The target is a YCII-related domain-containing protein from a Flavobacteriales bacterium.

Target sequence: MKAAWWTNGLTVRFSLVLTLFLGVSLTSLAQDTFEHKQGDTVYVMKKYYMVFLMRGDKAFELDSLQLEKIQAGHMAHLDSLAKAGKICMAGPFDEDTEYRGIAIYTNVKDKEEARALAEADPAVKAGRIKIDVRPWWAAKGTKLP

Starting minibinder: MDIRKLIKDKVKNGETDGFASVLASLTQSQLKEAFYTLLELVEDKTITKEERRTARRLLEQFLPFDVDGTLN

Co-folded model of the target and the binder:
Amino acid sequence: MKAAWWTNGLTVRFSLVLTLFLGVSLTSLAQDTFEHKQGDTVYVMKKYYMVFLMRGDKAFELDSLQLEKIQAGHMAHLDSLAKAGKICMAGPFDEDTEYRGIAIYTNVKDKEEARALAEADPAVKAGRIKIDVRPWWAAKGTKLP
Amino acid sequence: MDIRKLIKDKVKNGETDGFASVLASLTQSQLKEAFYTLLELVEDKTITKEERRTARRLLEQFLPFDVDGTLN
């Protein structure tokens, strides 16, 4: 009884802690989608992160050598994230305002991962661009016509 | 098309709105020429301070139109 309880208790305690921790983690990740029925159509809604690319505080303080290097790094950064499946849509605004464009992030753990990926951009690090990260729900698989 | 002239005229006239649409119409070779023309103008002391600032506003509009990493 005592040895069986200790063995079962220890195994159960370690297994319960490990299972509970893993179960909680998996449940938290699964909350990024839900189904929405409208008439006979079922939409799978997915949480994305819309990242606004805005004029940074140092945008007009950079010399031409810095601008050339930062632009190359910015393009390479966005390309890398797109190829890794982390950015699924991007584009500039067609207006000369402080709002320069957007990038839609996907397949990230949370808002903080989206922010960390966006902040790794050389243009953000240099203060040429600043970002604003907004959680955003959309139907999965929707395309712009 | 004379891309250097197009860019210099936009800088001279302060034409900054809708430039992303202009960039979308350019080939990759023309995009590269536009970009480096603007880099020259940013530090060109033969033009006005306002014209150099206009060149900086045009440079801000070089963002990708696509997630595949090609410059447009």

Every structure and binding outcome here is a computed prediction, and nothing has been measured.

Q: The binder's F35 rests against target E68 and Q71, its E60 forms a salt bridge with target R55, and its V67 has no lasting contact. Are F35H, E60D and V67H together tolerated without loss of predicted affinity?

A: No, predicted affinity drops, so the starting design remains the parent sequence, the best so far. H35 keeps only target Q71, D60 pairs with target R55 and R100, and H67 meets target D79. Reduced packing from the smaller side chains at 35 and 60 may be the cost, but no edit is isolated.

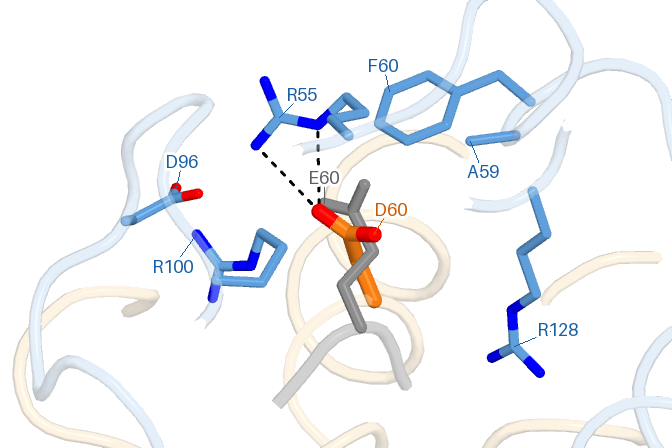
E60D near target R55, F60 and R100, with the old side chain gray, the new one orange and target residues blue. These views use one predicted model apiece and draw its polar contacts as dashes; only those that persist from model to model count as bonds in the text.

Q: The binder's K32 makes no lasting contact with the target. Is K32R predicted to be affinity-enhancing, affinity-reducing or affinity-neutral?

A: Affinity-neutral in the model, and it is not kept. Arginine preserves the charge and likewise stays clear of the target.

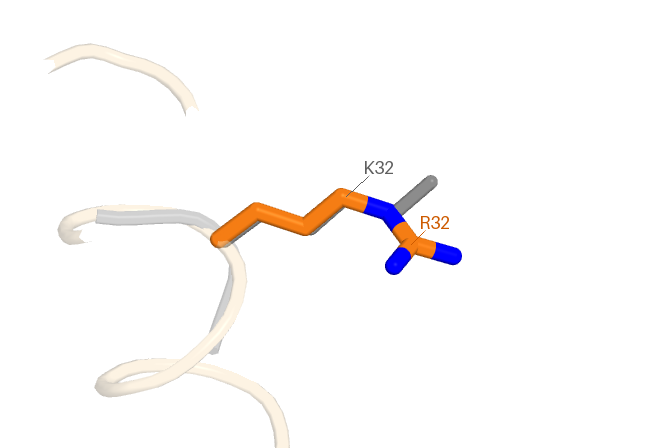
K32R, with no target residue close enough to draw.

Q: The binder's E60 lies against target R55, F60 and R100, while its D66 grazes target A90. Does the E60L and D66S variant retain less predicted affinity than the parent sequence?

A: Yes, far less. The binder shifts, L60 loses hold of the target, and S66 makes a backbone hydrogen bond with target L144. Leucine cannot replace the salt bridge to target R55, a likely cause, though D66S may contribute.

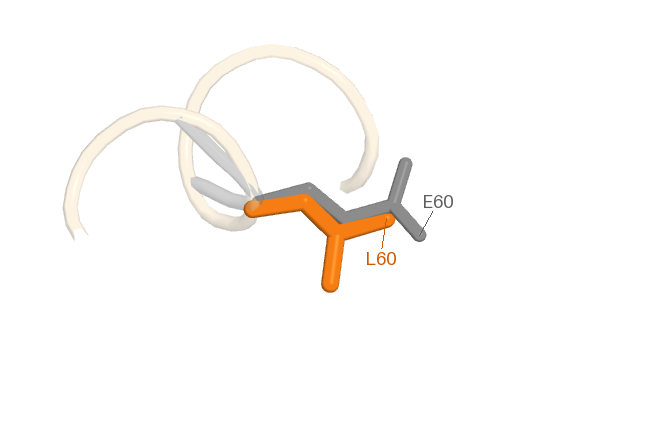
E60L, with the old binder overlaid on the new pose and no target residue close enough to draw.

Q: The binder's R56 touches target F60 and hydrogen-bonds to the target's L62 backbone, and its Q61 brushes target D96 and R100. Does a variant with R56Y and Q61R at least equal the parent sequence in predicted affinity?

A: Yes, it about matches it, but is not adopted. Y56 keeps the old contacts and adds target L67. R61 forms a salt bridge with target D96 but nears the like-charged R100, and binder A20 and R57 lose contacts. Gains and losses may cancel.

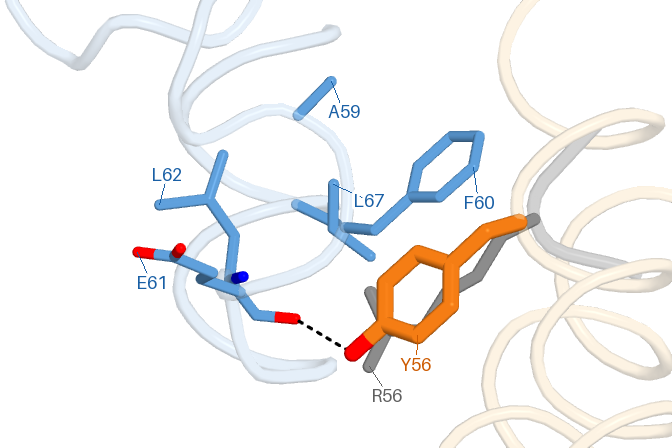
R56Y beside target F60, L62 and L67.

Q: The binder's V67 sits in a loop with no regular target contact. Does V67F reduce predicted affinity?

A: No, predicted affinity seems steady, and the parent sequence stays. The ring reaches target A82 and A90, but this added contact brings no evident benefit.

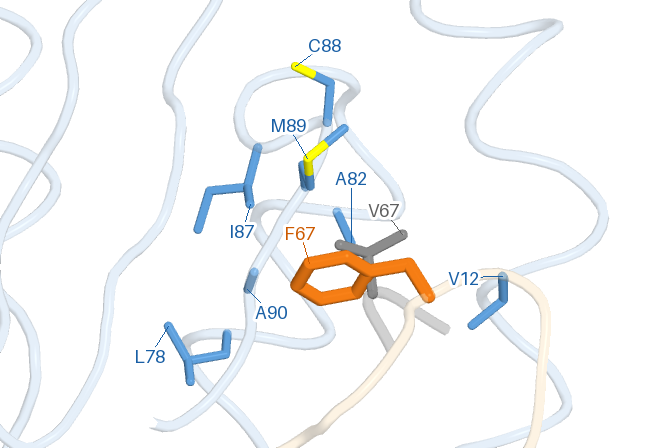
V67F near target A82 and A90, with the old binder overlaid on the new pose.

Q: The binder's E43 hydrogen-bonds to the side chain and backbone of target S64, close to the like-charged D63. Is the E43L variant worth pursuing for binding?

A: No, it is predicted to bind far worse, and cannot be placed reliably on the target. Leucine's side chain makes no hydrogen bonds, suggesting that the bonds to S64 matter more than any repulsion from D63.

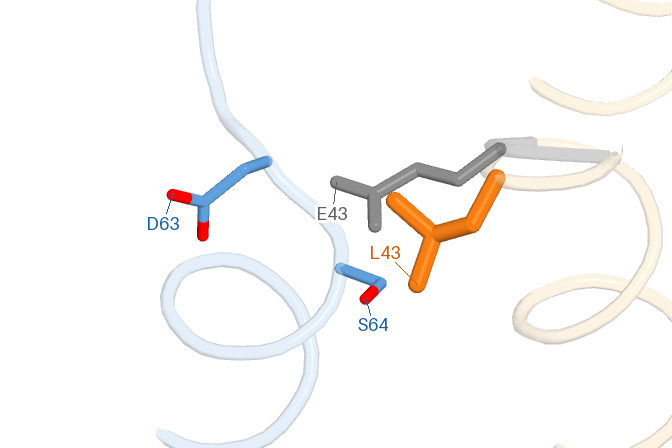
E43L near target D63 and S64, overlaid on the earlier pose.

Q: In the binder, E43 bonds to target S64, the F62 backbone bonds to target Q71, and F65 leans on target P92. Are E43Q, F62H and F65M together tolerated without loss of predicted affinity?

A: No, predicted affinity falls sharply, and no dependable complex emerges. Glutamine may be a poor substitute for the carboxylate at target S64, but losing the phenylalanines could equally be responsible.

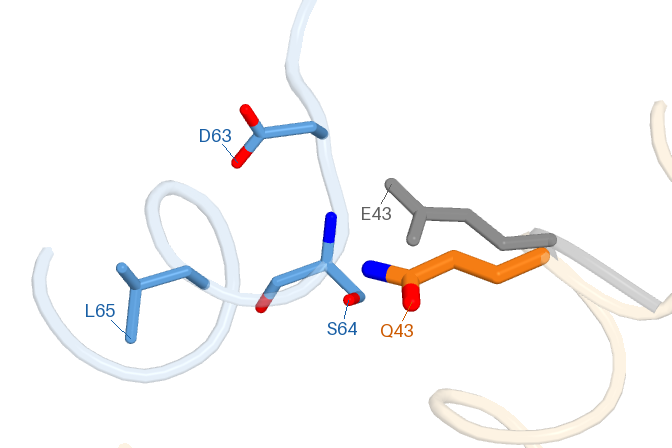
E43Q near target D63, S64 and L65, overlaid on the earlier pose.

Q: The binder's R57 forms a salt bridge with target D96, and its L63 nestles against target H74 and R100. Is R57M with L63R predicted to be affinity-enhancing, affinity-reducing or affinity-neutral?

A: Strongly affinity-reducing in the model, with the binder's position left uncertain. Methionine removes the charge facing target D96, and the new arginine would put a positive charge near target R100. Either could account for it.

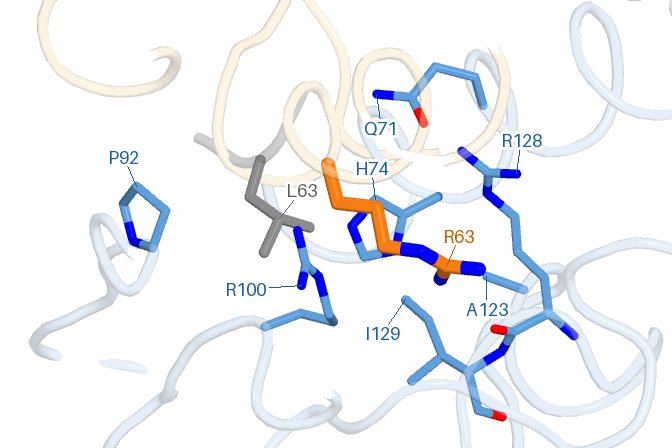
L63R near target H74, R100 and R128, overlaid on the earlier pose.

Q: The binder's F19 only skims target D94, while its E60 pairs with target R55. Does the F19L and E60Q variant retain less predicted affinity than the parent sequence?

A: Yes, much less, and no convincing placement is found. Glutamine keeps glutamate's size without its charge, which again points to the salt bridge. However, F19L might also disturb the binder's own packing.

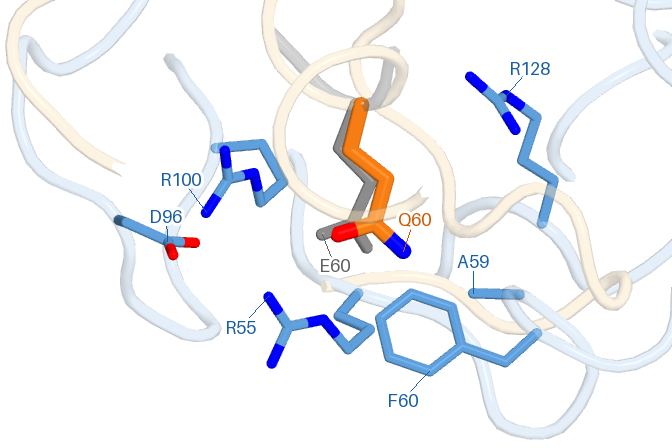
E60Q near target R55, F60 and R100, overlaid on the earlier pose.

Q: The binder's Q61 lightly touches target D96 and R100, and its L71 has no lasting contact. Does a variant with Q61Y and L71F at least equal the parent sequence in predicted affinity?

A: Yes, it is predicted to surpass it, and becomes the parent sequence. Y61 lies along target D94 and E95 and hydrogen-bonds to the D96 backbone, while the binder's F19 and R57 gain backbone hydrogen bonds. Tyrosine's broad ring and polar tip plausibly suit this loop. F71 makes no consistent contact here, but an indirect contribution remains possible.

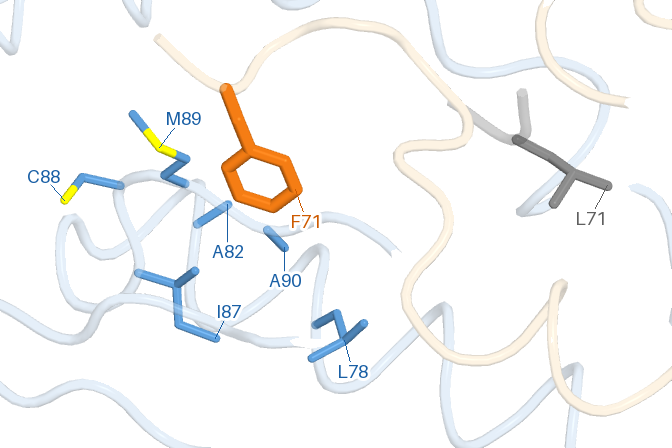
L71F near target L78, A82 and A90, with the old binder overlaid on the new pose.

Q: The binder's L39 fits against target S64, L67 and E68, while its G69 has no regular contact. Do L39D and G69Y together reduce predicted affinity?

A: Yes, predicted affinity decreases greatly. D39 hydrogen-bonds to target S64 but gives up L67 and brings a negative charge near E68, which loses its bond to binder Y36. Y69 merely grazes target D79. The aspartate is the likelier cause, though it is not tested alone.

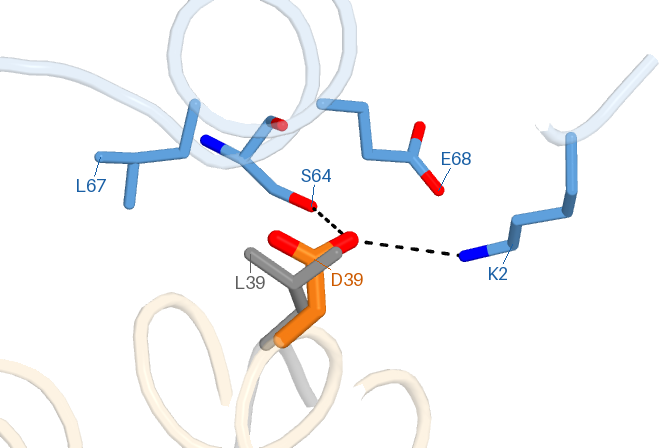
L39D beside target S64, L67 and E68.

Q: The binder's K32 is clear of the target, its F35 touches target Q71, and its R56 meets target F60 and L62. Is a variant with K32R, F35W and R56Y worth pursuing for binding?

A: Yes, it is predicted to bind better, and all three edits enter the parent sequence. W35 and Y56 both keep the old contacts and reach target L67, while R32 stays away. Covering that leucine with aromatic rings may help. Earlier variants containing K32R or R56Y were neutral, so the gain may come from W35 or from the combination.

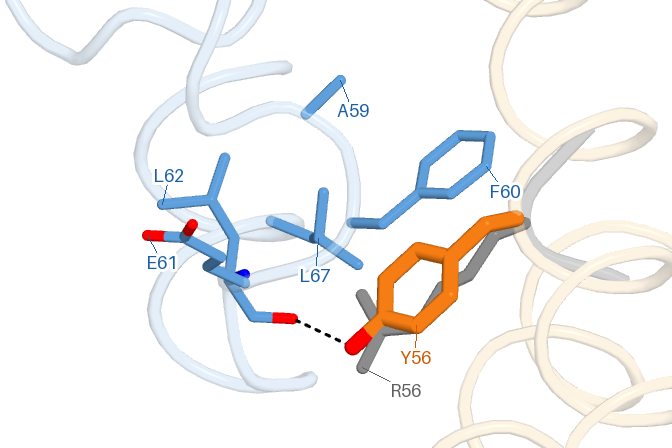
R56Y beside target F60, L62 and L67.

Q: The binder's Y61 lies along target D94 and E95 and bonds to the D96 backbone. Is Y61H tolerated without loss of predicted affinity?

A: No, predicted affinity declines. H61 turns to target R100 instead, and the backbone hydrogen bonds from binder F19 and R57 disappear. The smaller ring seems not to reproduce tyrosine's fit against the loop.

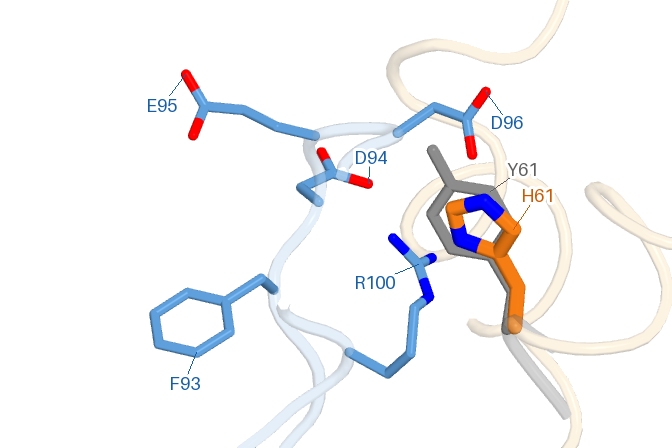
Y61H near target D94, E95, D96 and R100.

Q: The binder's R57 pairs with target D96, and the backbones of its L59 and F62 bond to target R128 and Q71, respectively. Are R57K, L59A and F62N together predicted to be affinity-enhancing, affinity-reducing or affinity-neutral?

A: Strongly affinity-reducing in the model. K57 keeps the salt bridge, A59 keeps its backbone bond, and N62 bonds to target H74 instead. Binder Y61 comes away from target D94 and E95. Removing bulky hydrophobic side chains may undermine the helix that presents these residues.

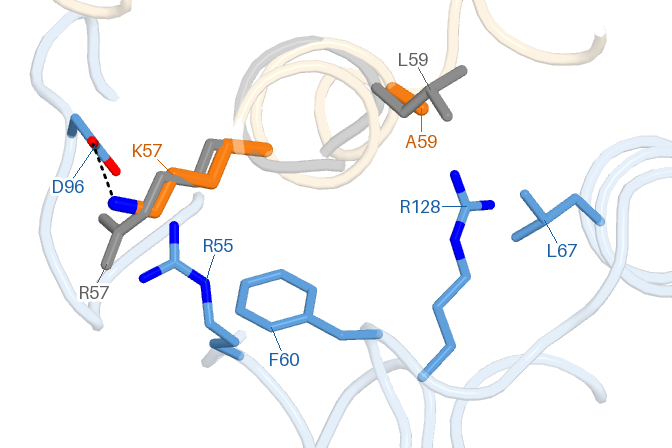
R57K and L59A near target R55, F60, D96 and R128.

Q: The binder's V42 brushes target S64 and L67, its R57 pairs with target D96, and its Y61 rests on target D94 and E95. Does the V42I, R57K and Y61N variant retain less predicted affinity than the parent sequence?

A: No, it retains about the same, and the parent sequence stays. I42 settles against target S64, K57 preserves the salt bridge, and N61 only skims target F93 and R100. Lysine therefore looks acceptable at 57. The other edits may offset the lost tyrosine, but the contacts do not settle this.

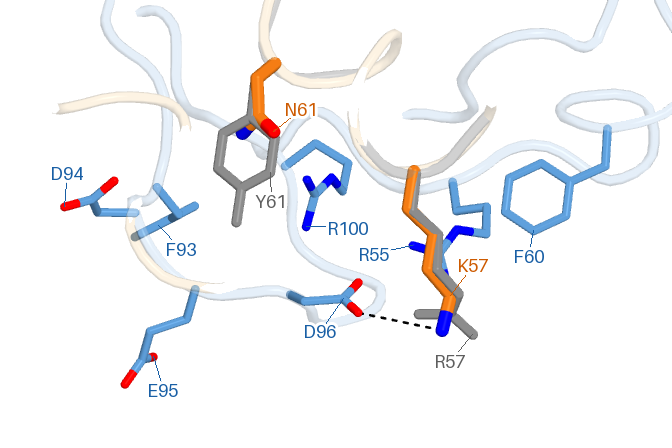
R57K and Y61N near target F60, F93, D96 and R100.

Q: The binder's R53 lies against target F60. Does the R53I variant at least equal the parent sequence in predicted affinity?

A: No, it is predicted to fall short. I53 still touches target F60, so that contact does not explain the drop. Binder W35, F65 and F71 each lose a contact, suggesting an indirect effect on the fit.

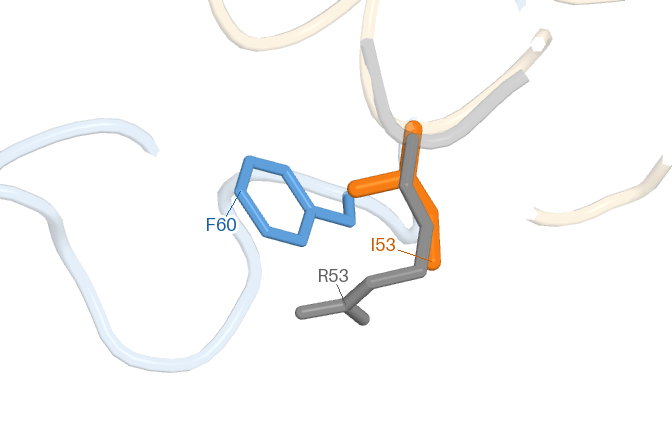
R53I beside target F60.

Q: The binder's W35 covers target L67 and Q71. Does W35M reduce predicted affinity?

A: Yes, predicted affinity seems to decrease. M35 only grazes target Q71, and binder L59 and F65 lose backbone hydrogen bonds. A slim, flexible side chain probably cannot cover the target's helix as a broad ring does.

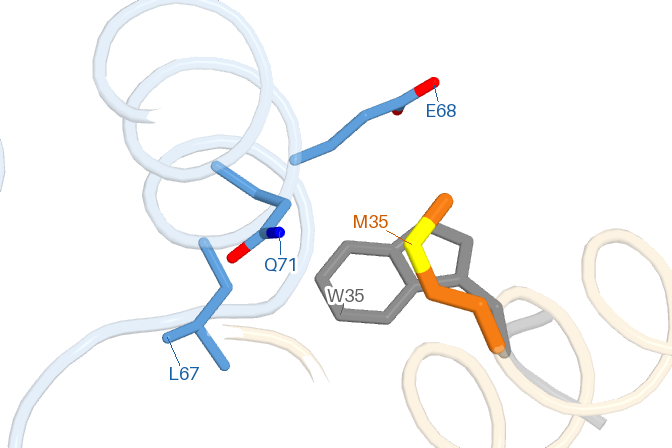
W35M near target L67, E68 and Q71.

Q: The binder's P64, in its fourth helix, touches target P92. Is the P64F variant worth pursuing for binding?

A: Yes, it is predicted to bind better, and it is kept. F64 reaches target L53, A90, G91, P92, G101 and I102. Its ring appears to fill a largely nonpolar hollow on the target's strands, outweighing contacts lost by binder R57 and Y61.

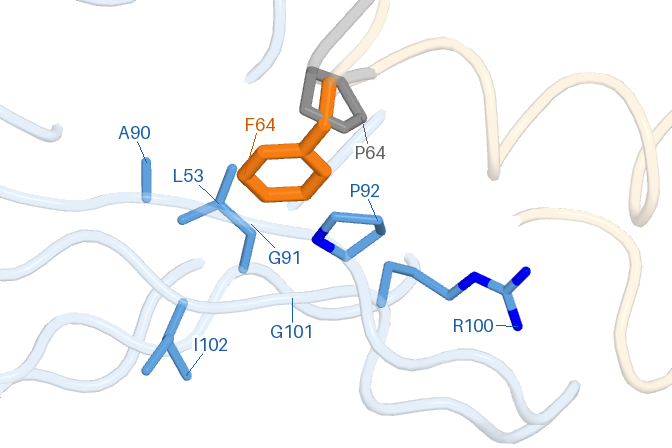
P64F among target L53, A90, G91, P92, G101 and I102.

The best design overall carries K32R, F35W, R56Y, Q61Y, P64F and L71F. It has a confidently modelled interface and is predicted to bind far better than the starting design.

Final sequence: MDIRKLIKDKVKNGETDGFASVLASLTQSQLREAWYTLLELVEDKTITKEERRTAYRLLEYFLFFDVDGTFN

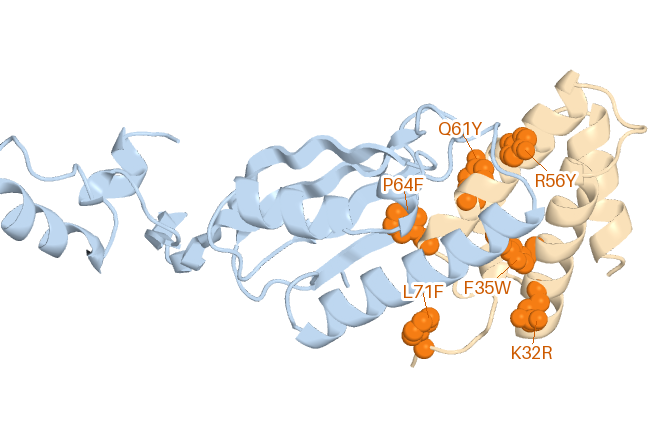
The final complex, with the target pale blue, the binder pale orange and side chains that differ from the start as orange spheres.

For this target, the predictions favor aromatic bulk in specific places. Phenylalanine at binder position 64 fills the hollow by target L53 and I102, and tryptophan at 35 covers target L67 and Q71, with binder Y56 and L39 alongside. Tyrosine at 61 suits the target's D94 to D96 loop, although one variant holds level without it. Binder residues 16 to 21 hydrogen-bond to that same loop, but their role is largely untested.

The predictions also favor keeping the polar anchors: glutamate at binder position 43 for target S64, glutamate at 60 for target R55 and R100, and a positive charge at 57 for target D96. They argue against leucine at 43, isoleucine at 53, methionine at 35 and histidine at 61. Less certainly, since these edits came in groups, they discourage neutralizing 57 or 60, putting a charge at 39 or 63, and stripping hydrophobic bulk from 59 and 62.